Designing a nanobody against a polymerase beta nucleotidyltransferase domain protein

Our target was a polymerase beta nucleotidyltransferase domain-containing protein from the Patescibacteria group, or possibly one domain of it. The site was mostly helical, a patch of hydrophobic side chains with charged residues around it.

Target sequence: MVDIEKIKPNIKNLAEKYGLSLVLLFGSQATGKTHSKSDTDMAYFSDKSLSLSQESSFFIDLLPVLREKNIDIVSLRKASPLLLKEIFDNAIMLYEARESLFSELRIYAYRKYFDSKKLFDIRSGYIRGKINNYKKELKYV

Starting nanobody: QLQLVESGGGLVQAGGSMRLSCAASRNIRFFYMGWHRQAPGKQRELVAKIIYKSTDYADSVKGRFTISRDNTKNTVYLQMNSLKVEDTAVYYCAAQEFLSEETYWGQGTQVTVSS

The predicted pose of the binder on its target:
């Protein structure tokens, strides 16, 4: 179980070092539904994308801070709408560079998820409608 | 996907003021908005940006320029005061959706400061 309050100062130092604007804990560590081999799931955002080298260095620097070897890091920029929503469902904010950044990105994440689901539902209904019309034409034509 | 149209540029005497506007084609609620400029023979540089309620400015314009936004009109403004000849440039509106790497640019508006 990650000690949230103990790691926050070190997470702040790393965020400043790498120019991160938001650092989140999510997954089993955020919900408290952990076991001895649970991964530590971290998400981050930076105003400028990190290079592969910078992201790798950030990952390496996290190892002693979290005292865990099973760390997974996700860029919020690269997360799918579903993953983004899942991240924000139970996220614990470890670092926020600007007031309201977490809350604004959470609202955005839910909007993106809702919009992607709405488009999927519309497309599915259109496709089903076309199939049903085609079946009717074949039956009576 | 997002179109930006700048207006308000032109000729102004040094020490004068000018306000630029950037009209967006749709809601900018979830966009970082900014102004960049490019003087002849120089690279495009950030002038001002507005992220949520936070603003940030290039050192060369601090205290003279103010960025603001009106989400109900889908418009971003750059108020430029105490203009200098070195502020002469094409000014571009920029927008970046939250979490996106893609930047949308306007076509630019010329600002010319005469001595």
């Amino acid at each position: 179980m990650v000690d949230i309050e103990k790691i926050k100062p070190n997470i702040k130092n790393l965020a400043e070092k790498y120019g991160l604007s938001l650092v989140l804990l999510f997954g089993s560590q955020a919900t408290g539904k952990t076991h001895s081999k649970s991964d530590t799931d971290m998400a981050y955002f930076s105003d400028k994308s990190l290079s592969l080298s910078q992201e790798s260095s950030f990952f390496i620097d996290l190892l002693p801070v979290l005292r865990e070897k099973n760390i997974d890091i996700v860029s919020l920029r690269k997360a799918s709408p579903l993953l983004l929503k899942e991240i924000f469902d139970n996220a614990i904010m470890l670092y926020e560079a600007r007031e309201s950044l977490f809350s604004e990105l959470r609202i955005y994440a839910y909007r993106k998820y809702f919009d992607s689901k709405k488009l999927f539902d519309i497309r599915s209904g259109y496709i089903r409608g076309k199939i049903n019309n085609y079946k009717k034409e074949l039956k009576y034509v | 996907q997002l179109q930006l149209v700048e207006s308000g540029g032109g000729l102004v005497q040094a020490g004068g003021s000018m306000r630029l506007s950037c009209a967006a084609s749709r809601n900018i609620r979830f966009f970082y908005m900014g102004w960049h400029r490019q003087a002849p023979g120089k690279q495009r540089e950030l002038v001002a940006k507005i992220i949520y309620k936070s603003t940030d400015y290039a050192d060369s314009v601090k205290g003279r320029f103010t960025i603001s936004r009106d989400n109900t009109k889908n418009t971003v403004y750059l108020q430029m005061n105490s203009l200098k000849v070195e502020d002469t440039a094409v000014y571009y509106c920029a927008a970046q959706e939250f979490l996106s790497e893609e930047t949308y640019w306007g076509q630019g508006t010329q600002v010319t400061v005469s001595s």

Numbering runs sequentially along each chain and follows no antibody scheme. Every structure and binding effect here was computed, and none was measured.

At the start, the binder's CDR3 loop set Leu99 among target Phe45, Leu76, Leu84, Leu105 and Tyr108. Binder Phe30, Glu97 and Phe98 also met that tyrosine, while binder Arg29 formed a salt bridge with target Glu104. A script chose the changes, applying each set to the best design so far, which we will call the working design.

1. This candidate changed binder Tyr32 to Glu, Tyr52 to Arg and Thr103 to Pro. Tyr32, in CDR1, had rested on target Phe45, and Tyr52, in CDR2, on target Glu104, while Thr103, in CDR3, had no lasting contact. The candidate ranked far lower and could not be placed reliably on the target. Swapping contacting rings for charges may have been responsible, but no single change could be blamed.

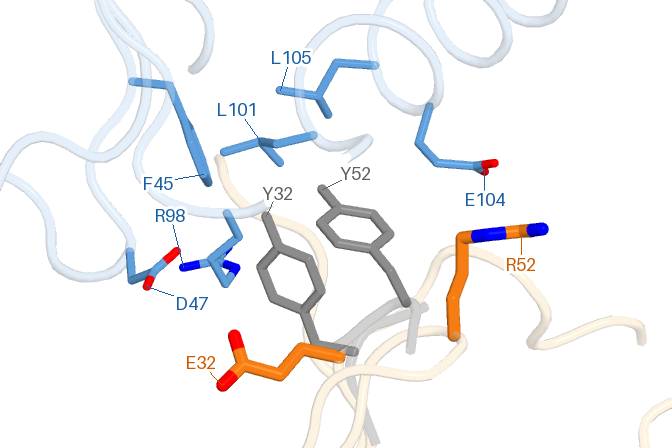
Tyr52 to Arg and Tyr32 to Glu are overlaid on the earlier pose near target Phe45 and Glu104, with old side chains gray, new ones orange and target residues blue. Dashes in these pictures mark polar contacts in a single prediction; only those that persist from model to model count as bonds in the text.

2. Next came binder Ile51 to Phe in CDR2, where the isoleucine had leaned on target Arg98. The modelled interaction got stronger, and this became the working design. The phenylalanine lay against target Leu101 and Glu104 instead, suggesting that the larger ring reached nonpolar surface on the helix that isoleucine had missed.

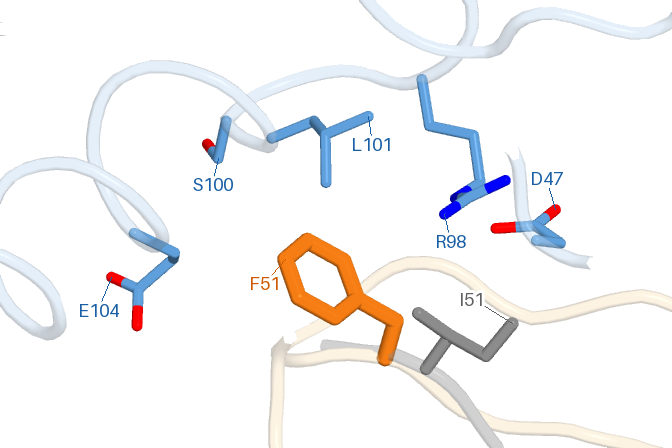
Ile51 to Phe is shown with target Arg98, Leu101 and Glu104.

3. Here the binder took Tyr32 to Lys, Tyr52 to Asp and Leu99 to Tyr. Tyr32 had only grazed the target around Phe45, Tyr52 had touched target Ser100 and Glu104, and Leu99 had occupied the hydrophobic patch. The candidate was predicted to bind far worse, with no dependable pose. An acid beside target Glu104 or a bulky phenol in the patch could each have contributed.

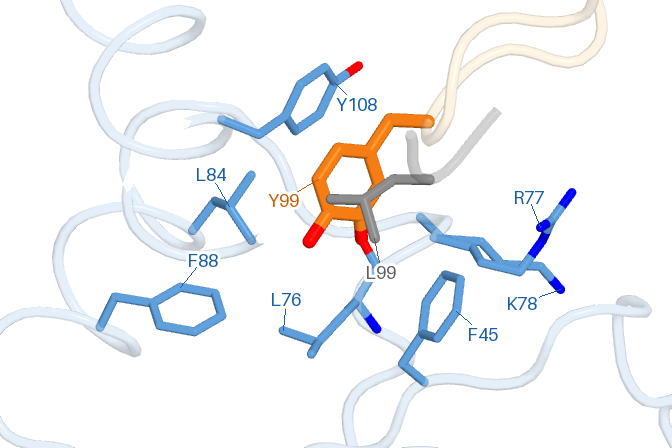
Leu99 to Tyr is shown among target Phe45, Leu76, Leu84 and Tyr108.

4. This candidate combined binder Tyr52 to His, Phe98 to Tyr and Ser100 to Glu. Tyr52 had touched target Ser100 and Glu104. In CDR3, Phe98 had lain against target Glu104, Leu105 and Tyr108, and binder Ser100 had made a backbone hydrogen bond to target Arg77. It ranked higher, and all three changes were carried forward. His52 and Tyr98 each hydrogen-bonded to target Glu104, while Glu100 kept the backbone bond and added a salt bridge to target Lys112. Adding polar partners while preserving the aromatic packing probably helped, though the credit could not be divided.

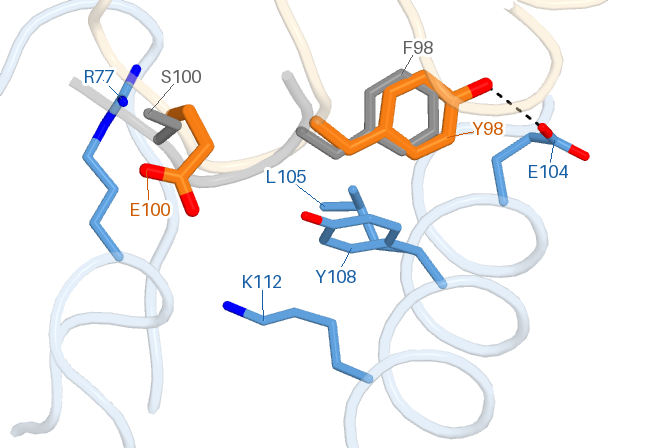
Phe98 to Tyr and Ser100 to Glu appear with target Arg77, Glu104, Tyr108 and Lys112.

5. Binder Thr103 to Pro was then tried alone, at a CDR3 position without a persistent target contact. The ranking was essentially unchanged, and the working design kept threonine. Proline found no partner either, so the position seemed to matter little to the interface.

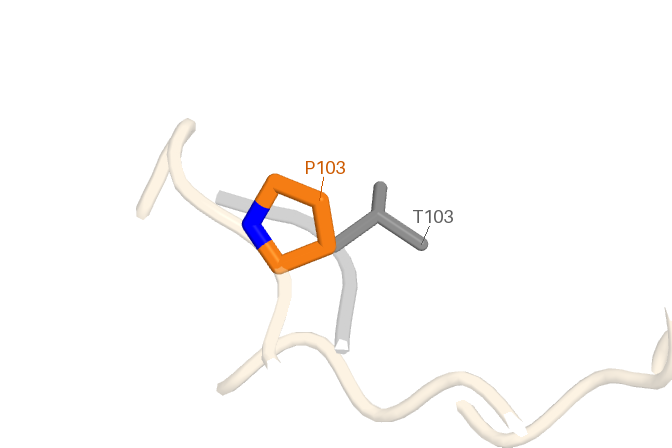
Thr103 to Pro is shown, with no target residue near enough to draw.

6. Binder Lys53 to Thr altered a CDR2 residue that had made no regular contact with the target. Predicted binding stayed about level, and the change was not adopted. Threonine was equally unengaged, which probably explained why removing the charge had so little effect.

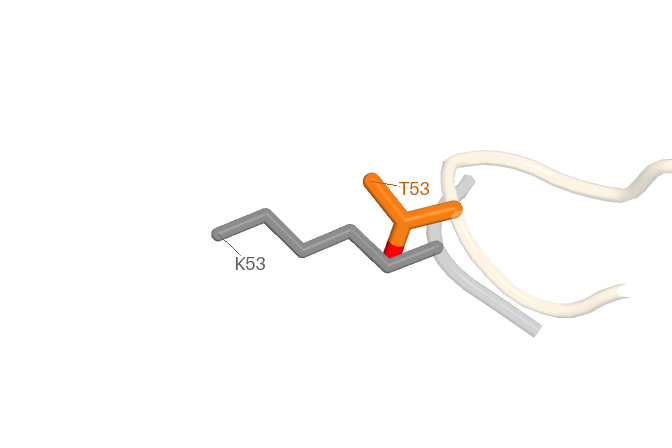
Lys53 to Thr is shown, with the target too distant to appear.

7. Now came binder Phe51 to Arg, Tyr98 to Trp and Glu100 to Gly. Phe51 had covered target Leu101 and Glu104, Tyr98 had bonded to target Glu104 and Tyr108, and Glu100 had paired with target Lys112. The modelled interaction got much weaker, and the binder shifted. Arg51 bonded to the backbone of target Asp47, Trp98 met target Phe45 and Leu105, and Gly100 held only a backbone bond to target Arg77. These contacts apparently could not make up for the lost salt bridge and the lost hydrogen bonds to target Glu104.

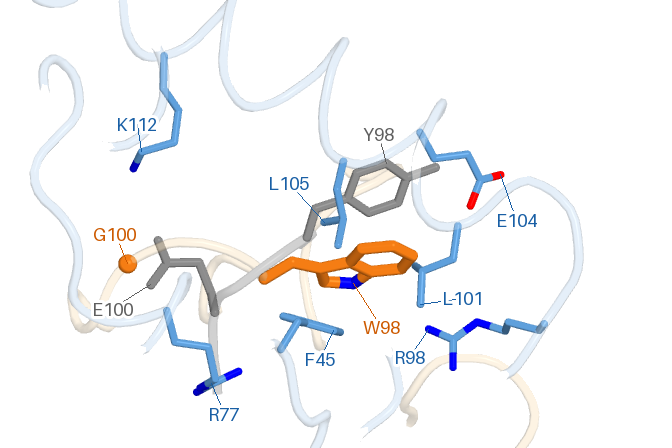
Tyr98 to Trp and Glu100 to Gly appear with target Phe45, Arg77, Leu105 and Lys112.

8. Binder Arg29 to Ile, His52 to Leu and Tyr98 to Phe all involved partners of target Glu104, the first through a salt bridge and the others through hydrogen bonds. This candidate ranked far lower, and its placement was uncertain. None of the new side chains could donate a hydrogen bond, so the target's carboxylate would plausibly have faced a greasy surface with nothing to satisfy it.

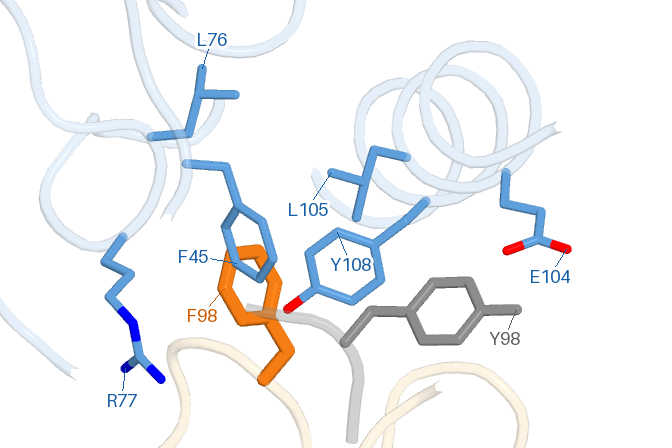
Tyr98 to Phe is shown beside target Glu104, Leu105 and Tyr108.

9. The next binder changes were Tyr32 to Val, Phe51 to Tyr and Leu99 to Tyr. Tyr32 had brushed the area around target Phe45, Phe51 had rested on target Leu101 and Glu104, and Leu99 had sat in the hydrophobic patch. It was predicted to bind much worse, and no trustworthy pose emerged. Tyr99, shared with candidate 3, was a reasonable suspect, though neither candidate isolated it.

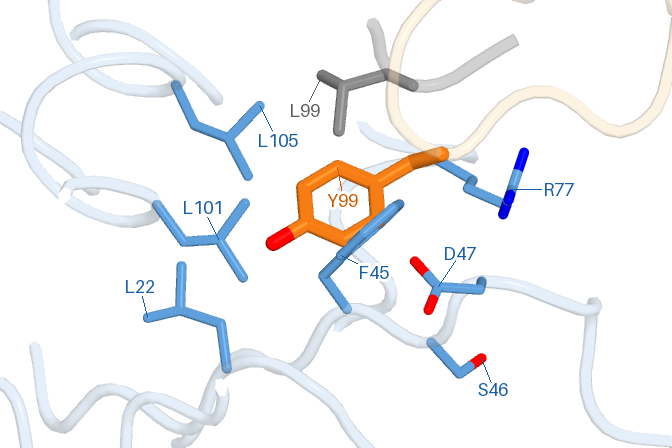
Leu99 to Tyr is overlaid on the earlier pose near target Phe45, Arg77 and Leu105.

10. This candidate carried binder Phe51 to Leu, His52 to Ala and Tyr98 to Phe. All three old residues had touched target Glu104, the latter two with hydrogen bonds. It ranked lower. Leu51 only skimmed target Arg98 and Leu101, while Ala52 and Phe98 stayed against target Glu104 without bonding to it. Thinner packing and lost polar contacts were both likely costs.

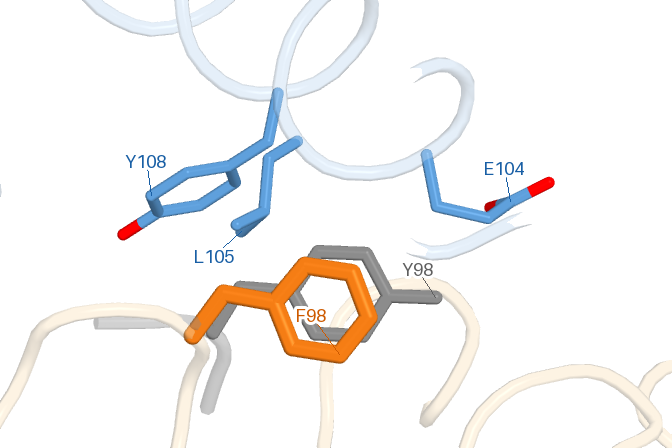
Tyr98 to Phe appears with target Glu104, Leu105 and Tyr108.

11. Three CDR3 neighbours changed together: Tyr98 to Phe, Leu99 to Glu and Glu100 to Thr. They had engaged target Glu104, the hydrophobic patch and target Lys112, respectively. The modelled interaction became far weaker, leaving no reliable pose to inspect. Burying a carboxylate among hydrophobic side chains is costly, so Glu99 may have hurt, as may the removal of polar contacts on either side.

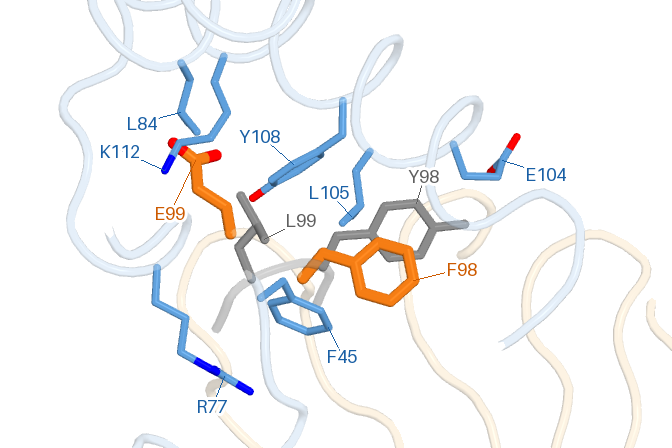
Tyr98 to Phe and Leu99 to Glu are overlaid on the earlier pose near target Phe45, Leu84, Glu104 and Tyr108.

12. Then came binder Arg29 to Tyr, Leu99 to Trp and Glu100 to His. Arg29 and Glu100 had formed salt bridges with target Glu104 and Lys112, and Leu99 had filled the patch. The candidate was predicted to bind far worse, and its position could not be settled. Tryptophan may have been too large, and neither of the other replacements was likely to preserve its salt bridge.

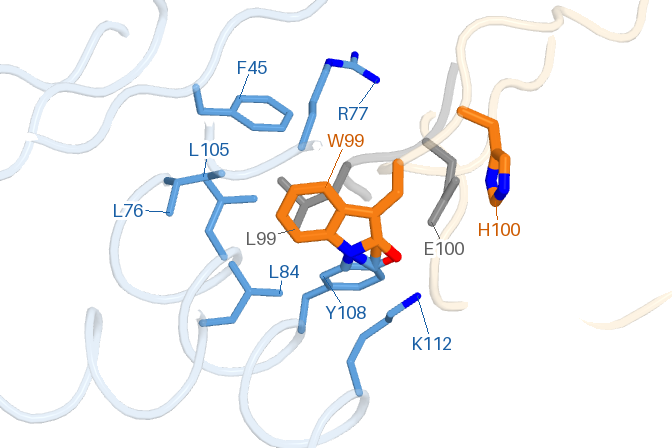
Leu99 to Trp and Glu100 to His appear with target Phe45, Arg77, Leu84 and Lys112.

13. Here the binder took Arg29 to Pro, Phe30 to Leu and Leu99 to Phe. In CDR1, Arg29 had paired with target Glu104 and Phe30 had lain across target Ile107, Tyr108 and Arg111, while Leu99 had held the patch. The ranking fell sharply, and the pose moved. Pro29 made a backbone bond to target Arg111, Leu30 met target Tyr108, Arg111 and Lys112, and Phe99 still reached the patch. Target Glu104 lost both its salt bridge and its contact with binder His52, suggesting that occupying the patch was not enough.

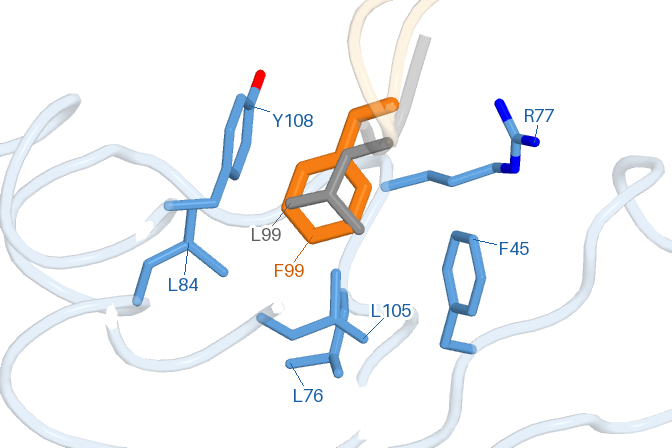
Leu99 to Phe is shown among target Phe45, Leu76, Leu84 and Leu105.

14. This candidate combined binder Arg29 to Ser, Tyr32 to Gln and Tyr98 to Val. Arg29 and Tyr98 had both bonded to target Glu104, whereas Tyr32 had made only glancing contact around target Phe45. The modelled interaction got far weaker, with no convincing placement. Serine and valine were probably too short to replace the charge and the ring that had reached the helix.

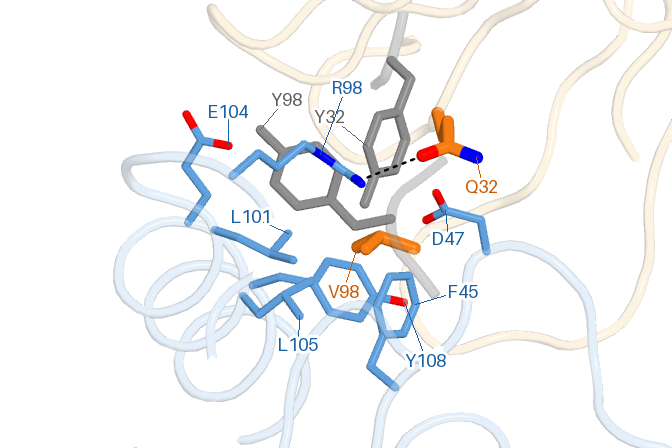
Tyr98 to Val and Tyr32 to Gln appear with target Phe45, Glu104, Leu105 and Tyr108.

15. Binder Phe30 to Pro replaced the ring that had rested on target Ile107, Tyr108 and Arg111. With this change alone, the candidate ranked far lower and had no well-defined pose. Proline offers less surface and restricts the backbone, so lost packing, a distorted CDR1 or both could have been the cause.

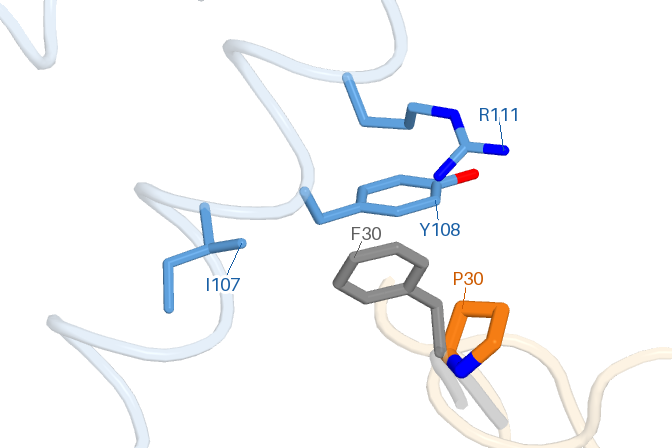
Phe30 to Pro is overlaid on the earlier pose beside target Ile107, Tyr108 and Arg111.

16. Binder Tyr98 to Leu changed the residue that had lain along target Glu104, Leu105 and Tyr108 and hydrogen-bonded to the glutamate. The result was predicted to bind much worse. Leucine kept the contacts with target Leu105 and Tyr108 but missed Glu104, which also lost its bond to binder His52. Since phenylalanine had reached that glutamate earlier, the ring itself probably mattered, beyond any contribution from its hydroxyl.

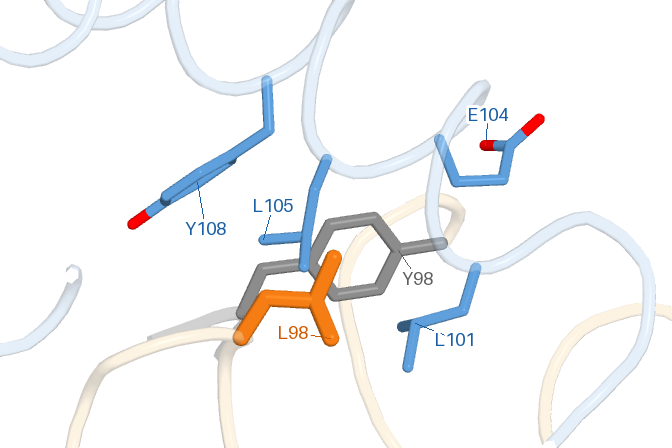
Tyr98 to Leu is shown with target Leu101, Glu104, Leu105 and Tyr108.

17. Next were binder Tyr32 to Thr, His52 to Ser and Lys53 to Thr. Tyr32 had lightly brushed the target around Phe45, His52 had hydrogen-bonded to target Glu104, and Lys53 had lacked a partner. The candidate ranked higher and became the working design. Ser52 touched target Glu104 without the hydrogen bond, and neither threonine made a lasting contact. The contacts did not explain the gain, but the histidine's bond appeared to be dispensable.

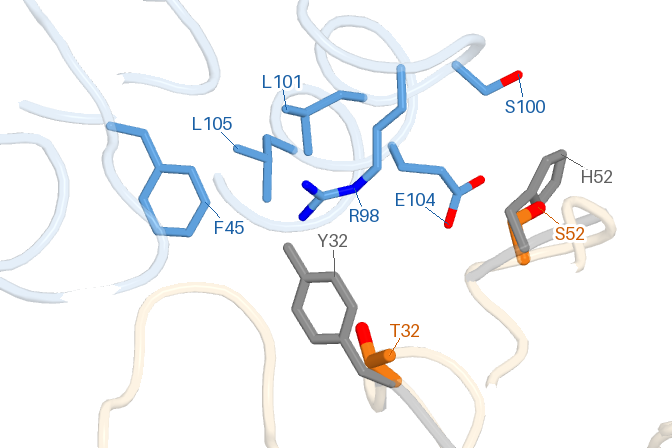
His52 to Ser and Tyr32 to Thr appear with target Phe45, Leu101 and Glu104.

18. Binder Leu99 to Tyr was tried by itself. The leucine had nestled in the hydrophobic patch, with a backbone bond to target Arg77. The modelled interaction got much weaker, so leucine stayed. Tyrosine touched more of the target, including Ala109 and Lys112, and bonded to the backbone of target Leu105. However, its own backbone bond to target Arg77 was missing, as was the one from binder Tyr98 to target Tyr108. The larger ring probably pushed CDR3 out of its seat, a reminder that more contacts need not mean a better fit.

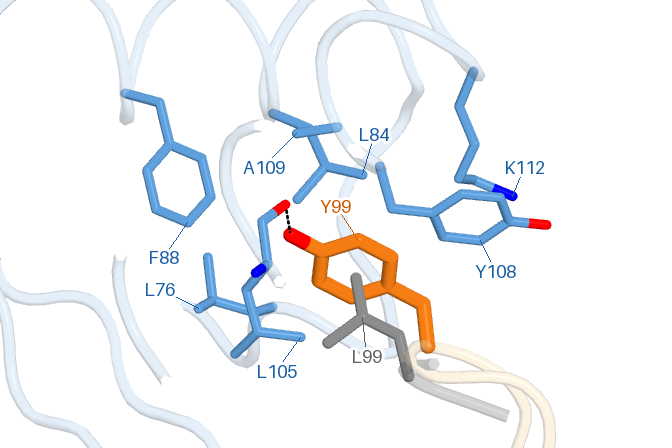
Leu99 to Tyr is shown among target Leu84, Leu105, Tyr108, Ala109 and Lys112.

The best design overall was candidate 17, which carried Tyr32 to Thr, Ile51 to Phe, Tyr52 to Ser, Lys53 to Thr, Phe98 to Tyr and Ser100 to Glu. It was predicted to bind far better than the starting nanobody, and its interface was modelled with confidence.

Final nanobody: QLQLVESGGGLVQAGGSMRLSCAASRNIRFFTMGWHRQAPGKQRELVAKIFSTSTDYADSVKGRFTISRDNTKNTVYLQMNSLKVEDTAVYYCAAQEYLEEETYWGQGTQVTVSS

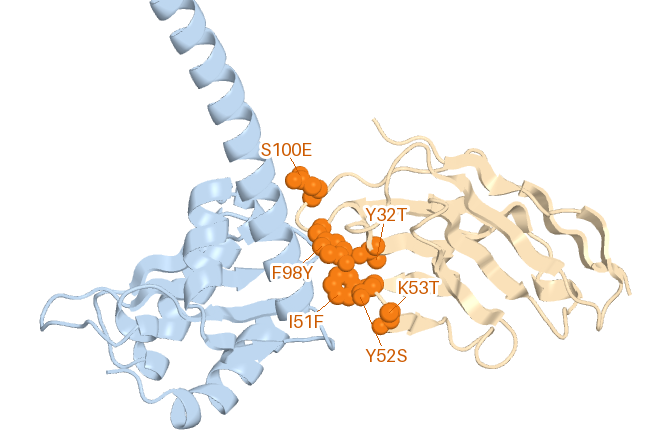
The whole final complex has the target in pale blue, the binder in pale orange and side chains that differ from the start as orange spheres.

So what did this target want? The predictions favored a CDR3 with leucine at 99 in the hydrophobic patch and tyrosine at 98 spanning target Glu104, Leu105 and Tyr108. They also favored phenylalanines at binder positions 30 and 51, lying along the same helix. Single changes supported the importance of all four positions.

Around that core, the favored designs matched charges, with binder Arg29 facing target Glu104 and binder Glu100 facing target Lys112, although neither was varied alone. Binder Glu97 and Glu101 hydrogen-bonded to target Tyr108 and Ser49 but were never changed. Small polar residues were accepted at binder positions 32 and 52, and positions 53 and 103 tolerated the changes tried.

The predictions argued against proline at binder position 30, leucine at 98, tyrosine at 99, and combinations that stripped target Glu104 of its polar partners. Every candidate with an aromatic or charged residue at 99 ranked far lower, so they favored keeping that side chain aliphatic and leucine-sized.